# Side-chain swaps in a minibinder against HEAT-STRESS-ASSOCIATED 32

The target was Protein HEAT-STRESS-ASSOCIATED 32 from Solanaceae, and the binder was a helical miniprotein of 64 residues.

Target sequence: MATYRWKSFNDDGDRPDKPRRYGVTEMRGPHYSIFSRGLLEDVFESMGQFVDGLKFCGGSHTLMPKTYIKEVTDMAHKYNVYVNSGDWADQMLRQGPSAFKEYIEECKQLGFDTIELDVASLGLPEDTLLRYVRLIKSDGLRAKPQFSVKFNKSDIAFTGNRAFGAYVIPPPQTSEMVEDVDLLVRRAERCLEAGADMIMINADDLGRQADFLRSDMIAKIVGRLGLEKTMFEASDPKISEWFVKCYGPKVNLFVDHSQVMDLECLRGRNLGQDHSSLLGRSYFLL

Starting design: MRVDYELTIDEAFELVFDLASELRDEYGKPELADEVEKIMWDNQKTDNPNELYDAILDYVEENL

Co-folded model of the target and the binder:
């Protein structure tokens, strides 16, 4: 009988009880399908103690019955898992302030805990962003602005069409370089001052290949905003591993549900690297 | 600041947001700006956006 699996991870006391301030694992769950409730329940029963939050992605909750959403949020809360409505708030923002307020109230009634605002997608003016952060907080929810780090200079291929030749309007450029990182940090600092609970860093361009992670930009973000107040998207297990190796087990990550167990193991391995806490001990006896 | 045309609710929001920005940035009154925004958010289901906006203006005049 293997009762000594990762017991040093659970017994070391380095993982705080939920709700966690550090080492937050937010997962994209399998609940996108209306009929996936049973799978979600199996996930929570097997590894819910390692999950801090559940995120609805892609506006999927707008296609679900409200009773199903309530069942999902009730289930998550049973395991002390917060529920993030994801970036659908952006669609309500396009309909005006009153539609956004109604959306926030409905989210609260359905059991969502966190509202995420995709800053880059909407091109929100700073004053508007801060206003919505304040609104979310005043309604008793958590505010989680999302920023993107994009790479848009020499890595963008200039093939085919040109603006003055065959291309009337180029696609909008939302990827920027070092100046945009400074702007990202400034805006994120303003959001935290307005009461935001966490800054979500969408690293789609950063996270596609671990070999090409923009570590200098990430270090600047972490150094300016702090590890506690930043969460990074890790779409690939190698990216999760990179984050834990570089920043330790306390880094906050958003991952797919399929990565949750592997991520928890990664966090525990870095905790076990503290030689002062492990020297002279047998792992099979703890 | 007051207006003599009928406001939609979203037009009233824009006026109140402009007012709150002015209170915050020009008058150095961030707490009053927050109160103004909250009053607007809490009362957005009004049947009369003009009366709401006028009441907010009265509140600001009393608390500047």
């Amino acid at each position: 009988m293997a009762t000594y699996r990762w017991k040093s991870f659970n017994d070391d006391g380095d993982r705080p009880d939920k709700p966690r301030r550090y080492g937050v694992t937010e997962m994209r769950g399998p609940h996108y399908s209306i009929f996936s409730r049973g799978l979600l329940e199996d996930v929570f029963e097997s590894m819910g103690q390692f999950v801090d939050g559940l995120k609805f992605c892609g506006g999927s909750h707008t296609l679900m019955p409200k009773t199903y959403i309530k069942e999902v949020t009730d289930m998550a809360h049973k395991y002390n898992v917060y529920v993030n409505s994801g970036d659908w708030a952006d669609q309500m923002l396009r309909q005006g302030p009153s539609a956004f307020k109604e959306y926030i109230e409905e989210c609260k009634q359905l059991g969502f805990d966190t509202i995420e605002l995709d800053v880059a997608s909407l091109g929100l003016p700073e004053d508007t962003l801060l206003r919505y952060v304040r609104l979310i907080k005043s309604d008793g929810l958590r505010a989680k602005p999302q920023f993107s780090v994009k790479f848009n200079k020499s890595d963008i291929a200039f093939t085919g069409n040109r603006a003055f030749g065959a291309y009337v309007i180029p696609p909008p450029q939302t990827s920027e370089m070092v100046e945009d990182v400074d702007l990202l940090v400034r805006r994120a600092e303003r959001c935290l001052e307005a009461g935001a609970d966490m800054i979500m860093i969408n690293a789609d361009d950063l996270g596609r290949q671990a070999d090409f992670l923009r570590s200098d930009m990430i270090a600047k973000i972490v150094g300016r905003l702090g590890l506690e107040k930043t969460m990074f998207e890790a779409s690939d297990p190698k990216i999760s591993e990179w984050f834990v190796k570089c920043y330790g087990p306390k880094v906050n990550l958003f991952v797919d549900h399929s990565q949750v167990m592997d991520l928890e193991c990664l966090r525990g391995r870095n905790l076990g690297q503290d030689h002062s806490s492990l020297l002279g001990r047998s792992y099979f006896l703890l | 600041m007051r207006v003599d045309y009928e406001l939609t609710i979203d037009e009233a929001f824009e006026l109140v947001f402009d007012l709150a920005s002015e209170l915050r940035d020009e008058y150095g009154k961030p707490e009053l700006a927050d109160e103004v925004e909250k009053i607007m958010w809490d009362n957005q289901k009004t049947d009369n956006p003009n009366e709401l906006y006028d009441a907010i203006l009265d509140y600001v005049e009393e608390n500047l």

All structures and changes in binding were predicted by computer, and none was measured in the lab.

The starting design laid its first two helices against a largely helical patch of the target. On helix 1, Asp10, Phe13 and Phe17 gathered around the target's Pro97 and Ser98, while Ser21 hydrogen-bonded to its Arg131. On helix 2, Asp34 and Glu37 formed salt bridges with target arginines, and Trp41 lay between the target's Pro97–Lys101 and Arg131–Leu135 stretches. Each new design carried one swap and was compared with the reference, the best design up to that point.

## Around the target's Pro97, Ser98 and Lys101

D42R reversed the charge of the binder's Asp42, a helix 2 residue that only grazed the target's Lys101. When it was introduced, the predicted complex was far weaker, and the starting design remained the reference. No reliable pose emerged. Repulsion between arginine and Lys101 is plausible, although so marginal a contact hardly explains the size of the loss.

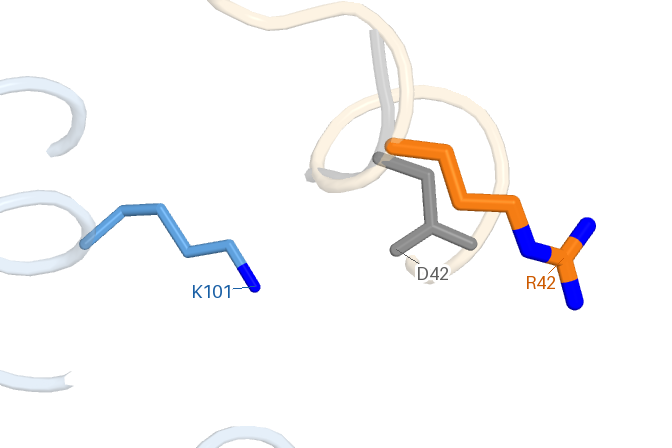
D42R laid onto the earlier design's pose near Lys101, with the old side chain in gray, the new one in orange and target residues in blue. The close-ups each come from a single predicted structure, whose polar contacts are dashed; the discussion ignores those that don't recur across predictions.

F13M replaced Phe13 of helix 1, which rested against the target's Pro97 and Ser98. The variant gained a great deal of predicted affinity and became the reference. Met13 touched the same residues, and the binder's Gln44 lost its hydrogen bond to the Ser98 backbone, so the contacts did not account for the gain. A flexible thioether may fit this surface more easily than a rigid ring.

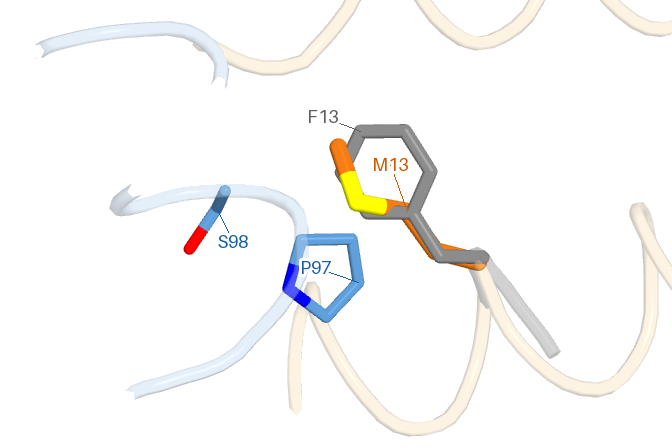
F13M beside the target's Pro97 and Ser98.

F17V altered the next turn of helix 1, where Phe17 packed against the target's Pro97 and Arg131 and made a backbone hydrogen bond with Arg131. The swap was computed to be strongly unfavorable and was dropped. The variant could not be placed with confidence. Valine probably lacked the reach to cover the same surface, and its β-branched shape also suits a helix less well.

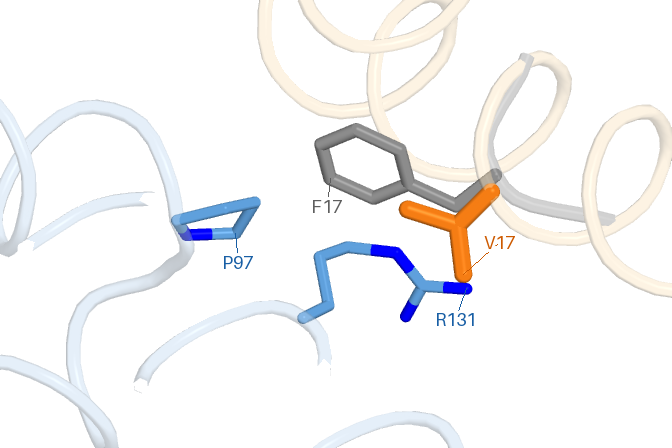
F17V laid onto the earlier design's pose, with the target's Pro97 and Arg131.

Q44S shortened Gln44, in the loop after helix 2, which lay against the target's Ser98 and Lys101. With this swap, the binder's modelled hold tightened, and the design became the reference. Ser44 only brushed Lys101, but the neighboring binder residue Lys45 gained a salt bridge with the target's Glu105. The smaller side chain may have let the loop settle where that pair could form.

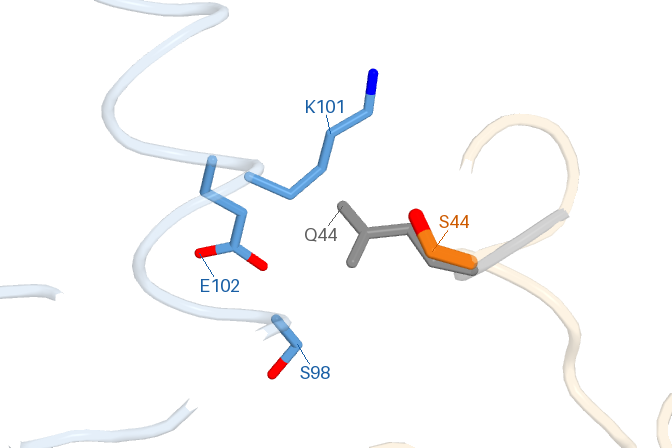
Q44S with the target's Ser98, Lys101 and Glu102.

## Helix 1 and the outlying helix 3

D10A removed the carboxylate of the binder's Asp10, which touched the target's Pro97 and hydrogen-bonded to both the side chain and the backbone of Ser98. Benchmarked against the reference, the variant ranked far lower for predicted binding and was discarded. Its position on the target was uncertain. Ser98 lies near the start of a helix, where exposed backbone NH groups welcome an acceptor, and alanine's side chain offers none.

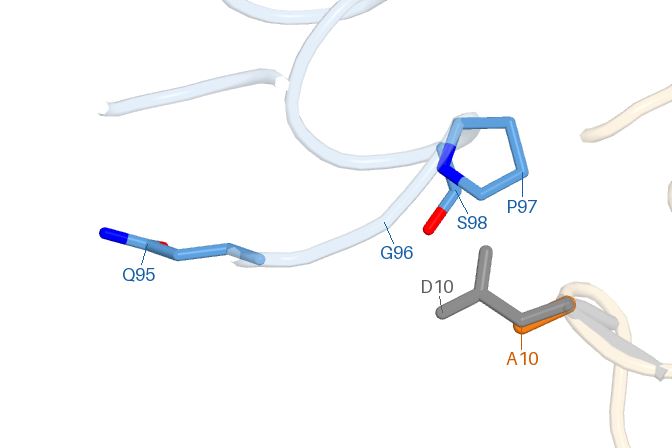
D10A laid onto the earlier design's pose, with the target's Gln95, Gly96, Pro97 and Ser98.

E51A changed Glu51 on helix 3, which had no lasting contact with the target. The binder bearing it was expected to stick about as well as the reference, which was retained. Ala51 likewise stayed clear of the target, consistent with a position outside the interface.

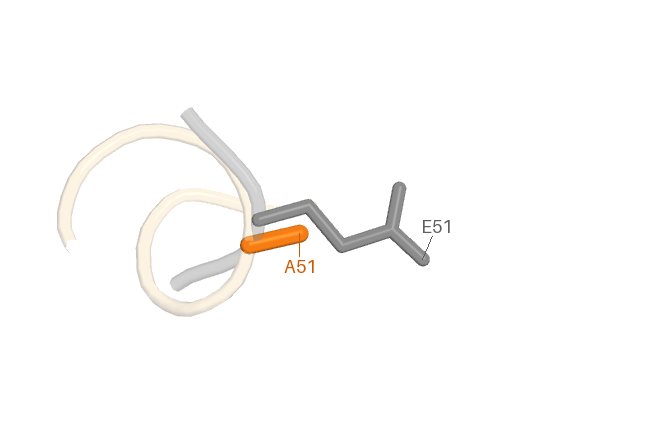
E51A, with no target residue close enough to be drawn.

D10M put a long, nonpolar side chain in place of Asp10 and its contacts with the target's Pro97 and Ser98. The computed complex was far weaker, and the swap was not kept. Again no dependable pose was found, suggesting that added hydrophobic surface could not replace the hydrogen bonds to Ser98.

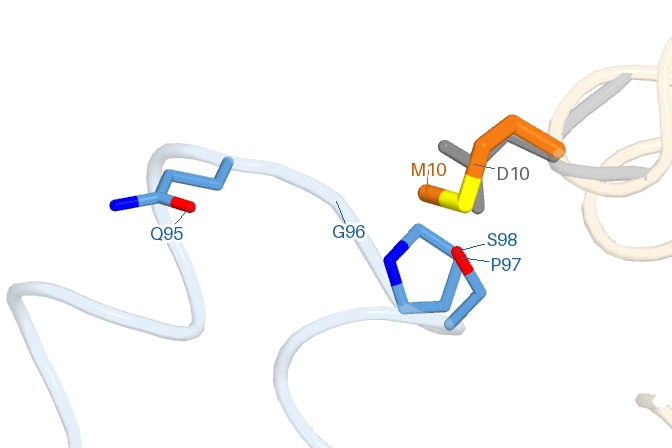
D10M laid onto the earlier design's pose, near the target's Gln95 through Ser98.

## Charged positions around the interface

R24S removed the positive charge of Arg24 on helix 1, which sat close to the target's similarly charged Arg134. The variant roughly kept its predicted affinity, and the reference stood. Ser24 made no persistent contact. The repulsion had probably cost little, since long, exposed side chains can turn away from each other.

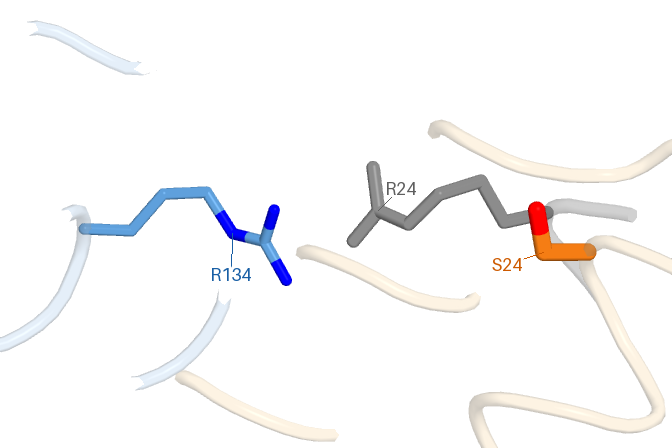
R24S near the target's Arg134.

E37V replaced Glu37 of helix 2, which packed against the target's Arg131 and formed salt bridges with Arg131 and Arg134. The swap had essentially no computed effect on binding and was not adopted. Val37 packed against Arg131 and Leu135. Elsewhere, the binder's Lys38 gained packing and hydrogen bonds with the target's Ser138, while Trp41 lost touch with Pro97 and Arg131. The new contacts may have offset the lost ones.

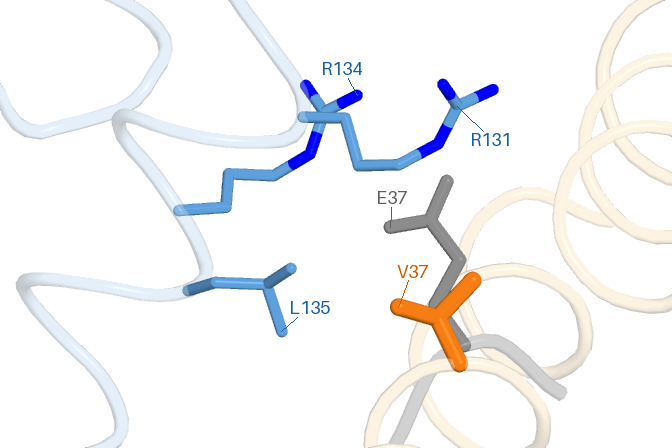
E37V with the target's Arg131, Arg134 and Leu135.

K45R exchanged one base for another at the binder's Lys45, the loop residue paired with the target's Glu105. The predicted hold was about the same, so lysine stayed. Arg45 preserved the salt bridge, suggesting that either positive group could serve.

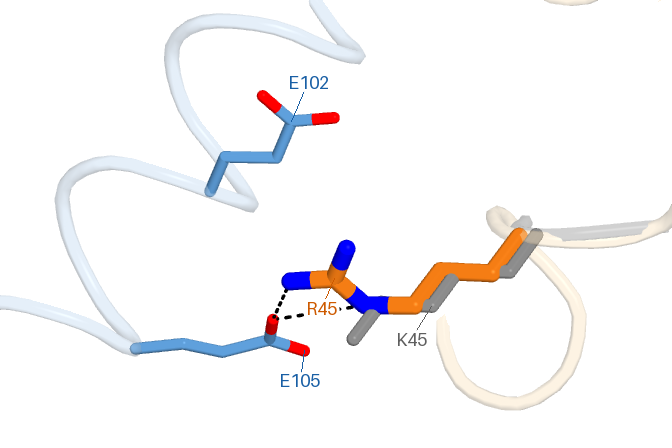
K45R with the target's Glu102 and Glu105.

## The contacts of Asp10 and Trp41

D10I placed a branched hydrocarbon where the binder's Asp10 met Pro97 and hydrogen-bonded to Ser98. Against the reference, it ranked far lower for predicted binding and was set aside. It yielded no trustworthy pose. Alanine, methionine and isoleucine differ in size and shape, so their shared result pointed to the missing carboxylate.

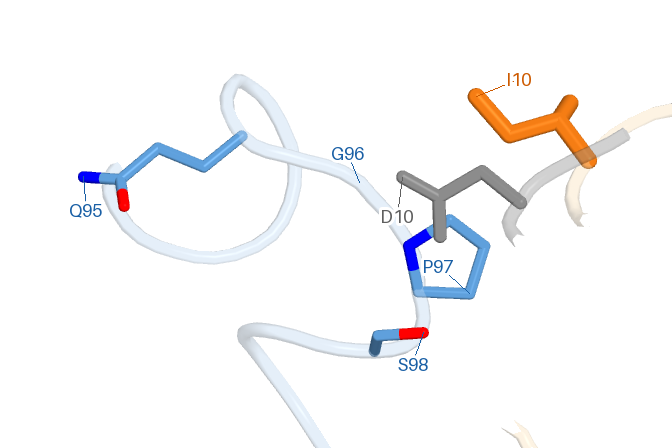
D10I with the target's Gln95, Gly96, Pro97 and Ser98.

W41D substituted a small acid for Trp41 of helix 2, which packed against the target's Pro97, Lys101, Arg131, Tyr132 and Leu135. This binder was predicted to stick far worse than the reference, and tryptophan was retained. Asp41 only hydrogen-bonded to the target's Ser138. The binder's Glu14 and Asp18 picked up salt bridges with Arg131, and Arg24 packed against Arg134, but Asp34 lost its bridge to Arg134 and Glu37 came away from Arg131. The rearranged polar contacts apparently could not make up for the surface the indole had buried.

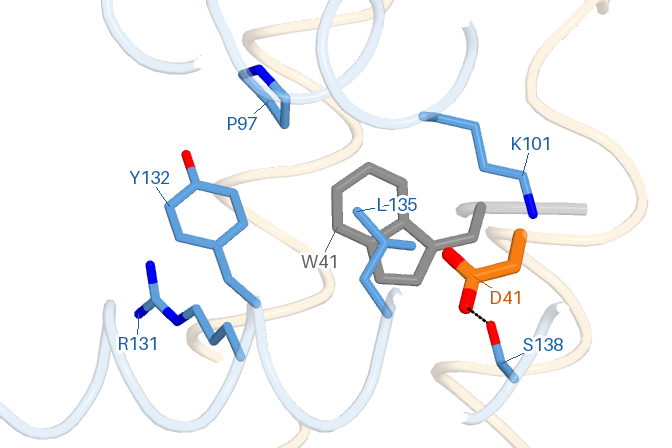
W41D with the target's Pro97, Lys101, Arg131, Tyr132, Leu135 and Ser138.

## Along the target's Asp127–Leu135 stretch

E37D took one methylene from the binder's Glu37, which lay against Arg131 and paired with both Arg131 and Arg134. When it was introduced, the modelled complex was far tighter, and this design became the reference. Asp37 kept the packing and salt bridge with Arg131 but gave up Arg134. The binder's Ile9 now reached Ser98 and Phe17 reached Tyr132 and Leu135, while Trp41 left Pro97 and Arg131. A shorter side chain may have let the helices reseat. Valine was also short yet brought no gain, which suggested that keeping the charge mattered too.

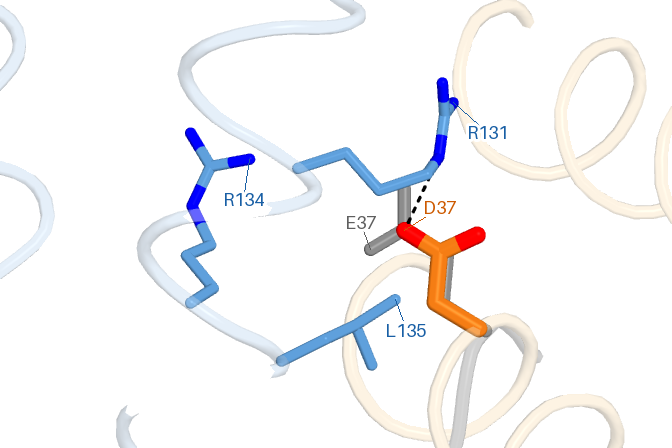
E37D with the target's Arg131, Arg134 and Leu135.

D25E lengthened Asp25 of helix 1, which sat near another acid, the target's Asp127. Predicted affinity was largely maintained, and the swap was not carried forward. Glu25 remained near Asp127, so the electrostatics had presumably changed little.

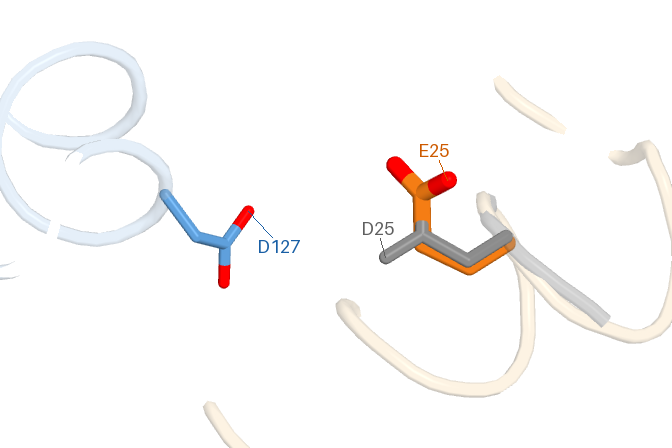
D25E near the target's Asp127.

S21T added a methyl group to Ser21 of helix 1, which hydrogen-bonded to the target's Arg131. The swap was computed to be about neutral, leaving the reference in place. Thr21 made the same bond, and the extra methyl appeared to be tolerated without contributing.

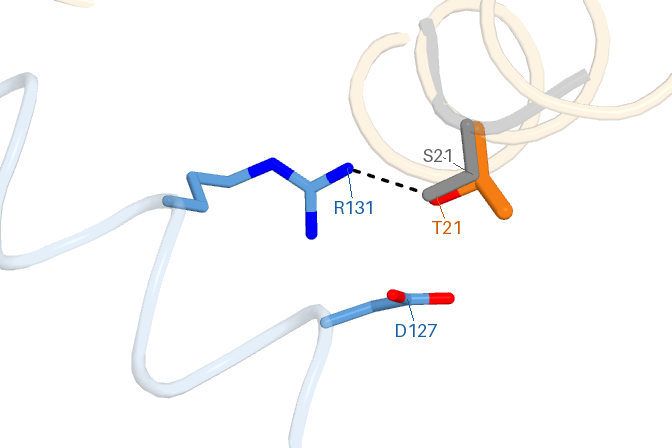
S21T with the target's Asp127 and Arg131.

F17T replaced the ring of the binder's Phe17, which by then packed against Arg131, Tyr132 and Leu135 and still made its backbone hydrogen bond with Arg131. With threonine, the predicted hold loosened, so phenylalanine stayed. Thr17 only packed against Arg131. Like valine, it was probably too short to do the ring's work. Its milder penalty was not directly comparable, because the two were tested on different references.

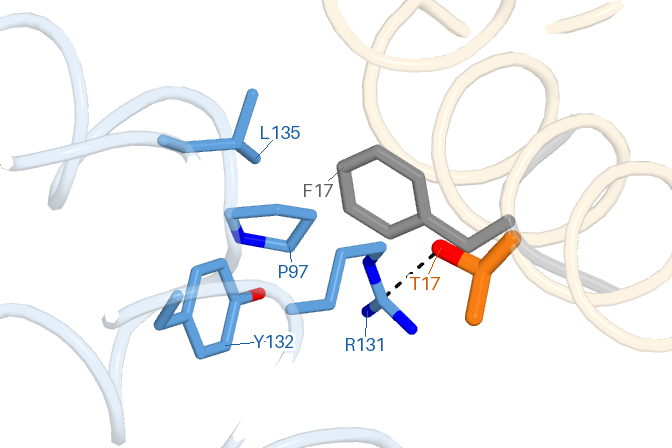
F17T with the target's Pro97, Arg131, Tyr132 and Leu135.

## The resulting interface

The best design was F13M/E37D/Q44S. It ranked far above the starting design for predicted binding, and its interface was modelled with confidence.

Final design: MRVDYELTIDEAMELVFDLASELRDEYGKPELADEVDKIMWDNSKTDNPNELYDAILDYVEENL

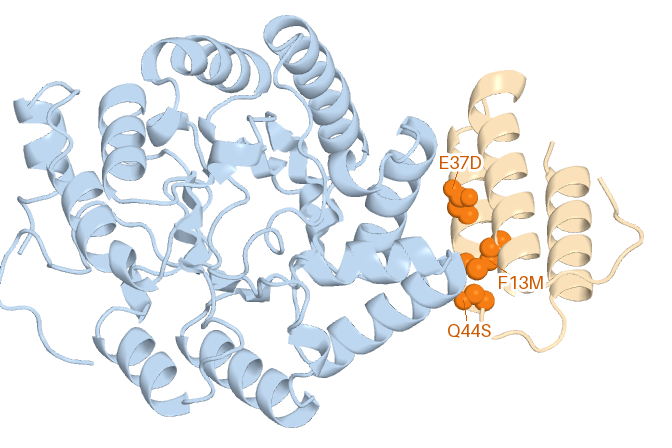
The whole final complex, with the target in pale blue, the binder in pale orange and the side chains that differ from the start as orange spheres.

The predictions favored a binder anchored by Asp10, hydrogen-bonded to the target's Ser98, and by large aromatic side chains at positions 17 and 41. In the final model, Phe17 covered the target's Arg131, Tyr132 and Leu135. Trp41 packed against Phe100, Lys101, Ile104, Tyr132, Leu135 and Asp139, and also hydrogen-bonded to Asp139.

Around these anchors, the predictions preferred less bulky side chains: flexible methionine at binder position 13 over the target's Pro97 and Ser98, a short acid at 37 facing Arg131, and serine at 44. Either base at 45 paired with Glu105, and either serine or threonine at 21 bonded to Arg131. The binder's Asp34 and Lys38 formed salt bridges with Arg134 and Asp139, respectively, but were never varied. The swaps tried at 24, 25 and 51 made little difference.

The changes to avoid, according to the predictions, were nonpolar residues at binder position 10, small β-branched residues at 17, aspartate in place of Trp41, and arginine at 42.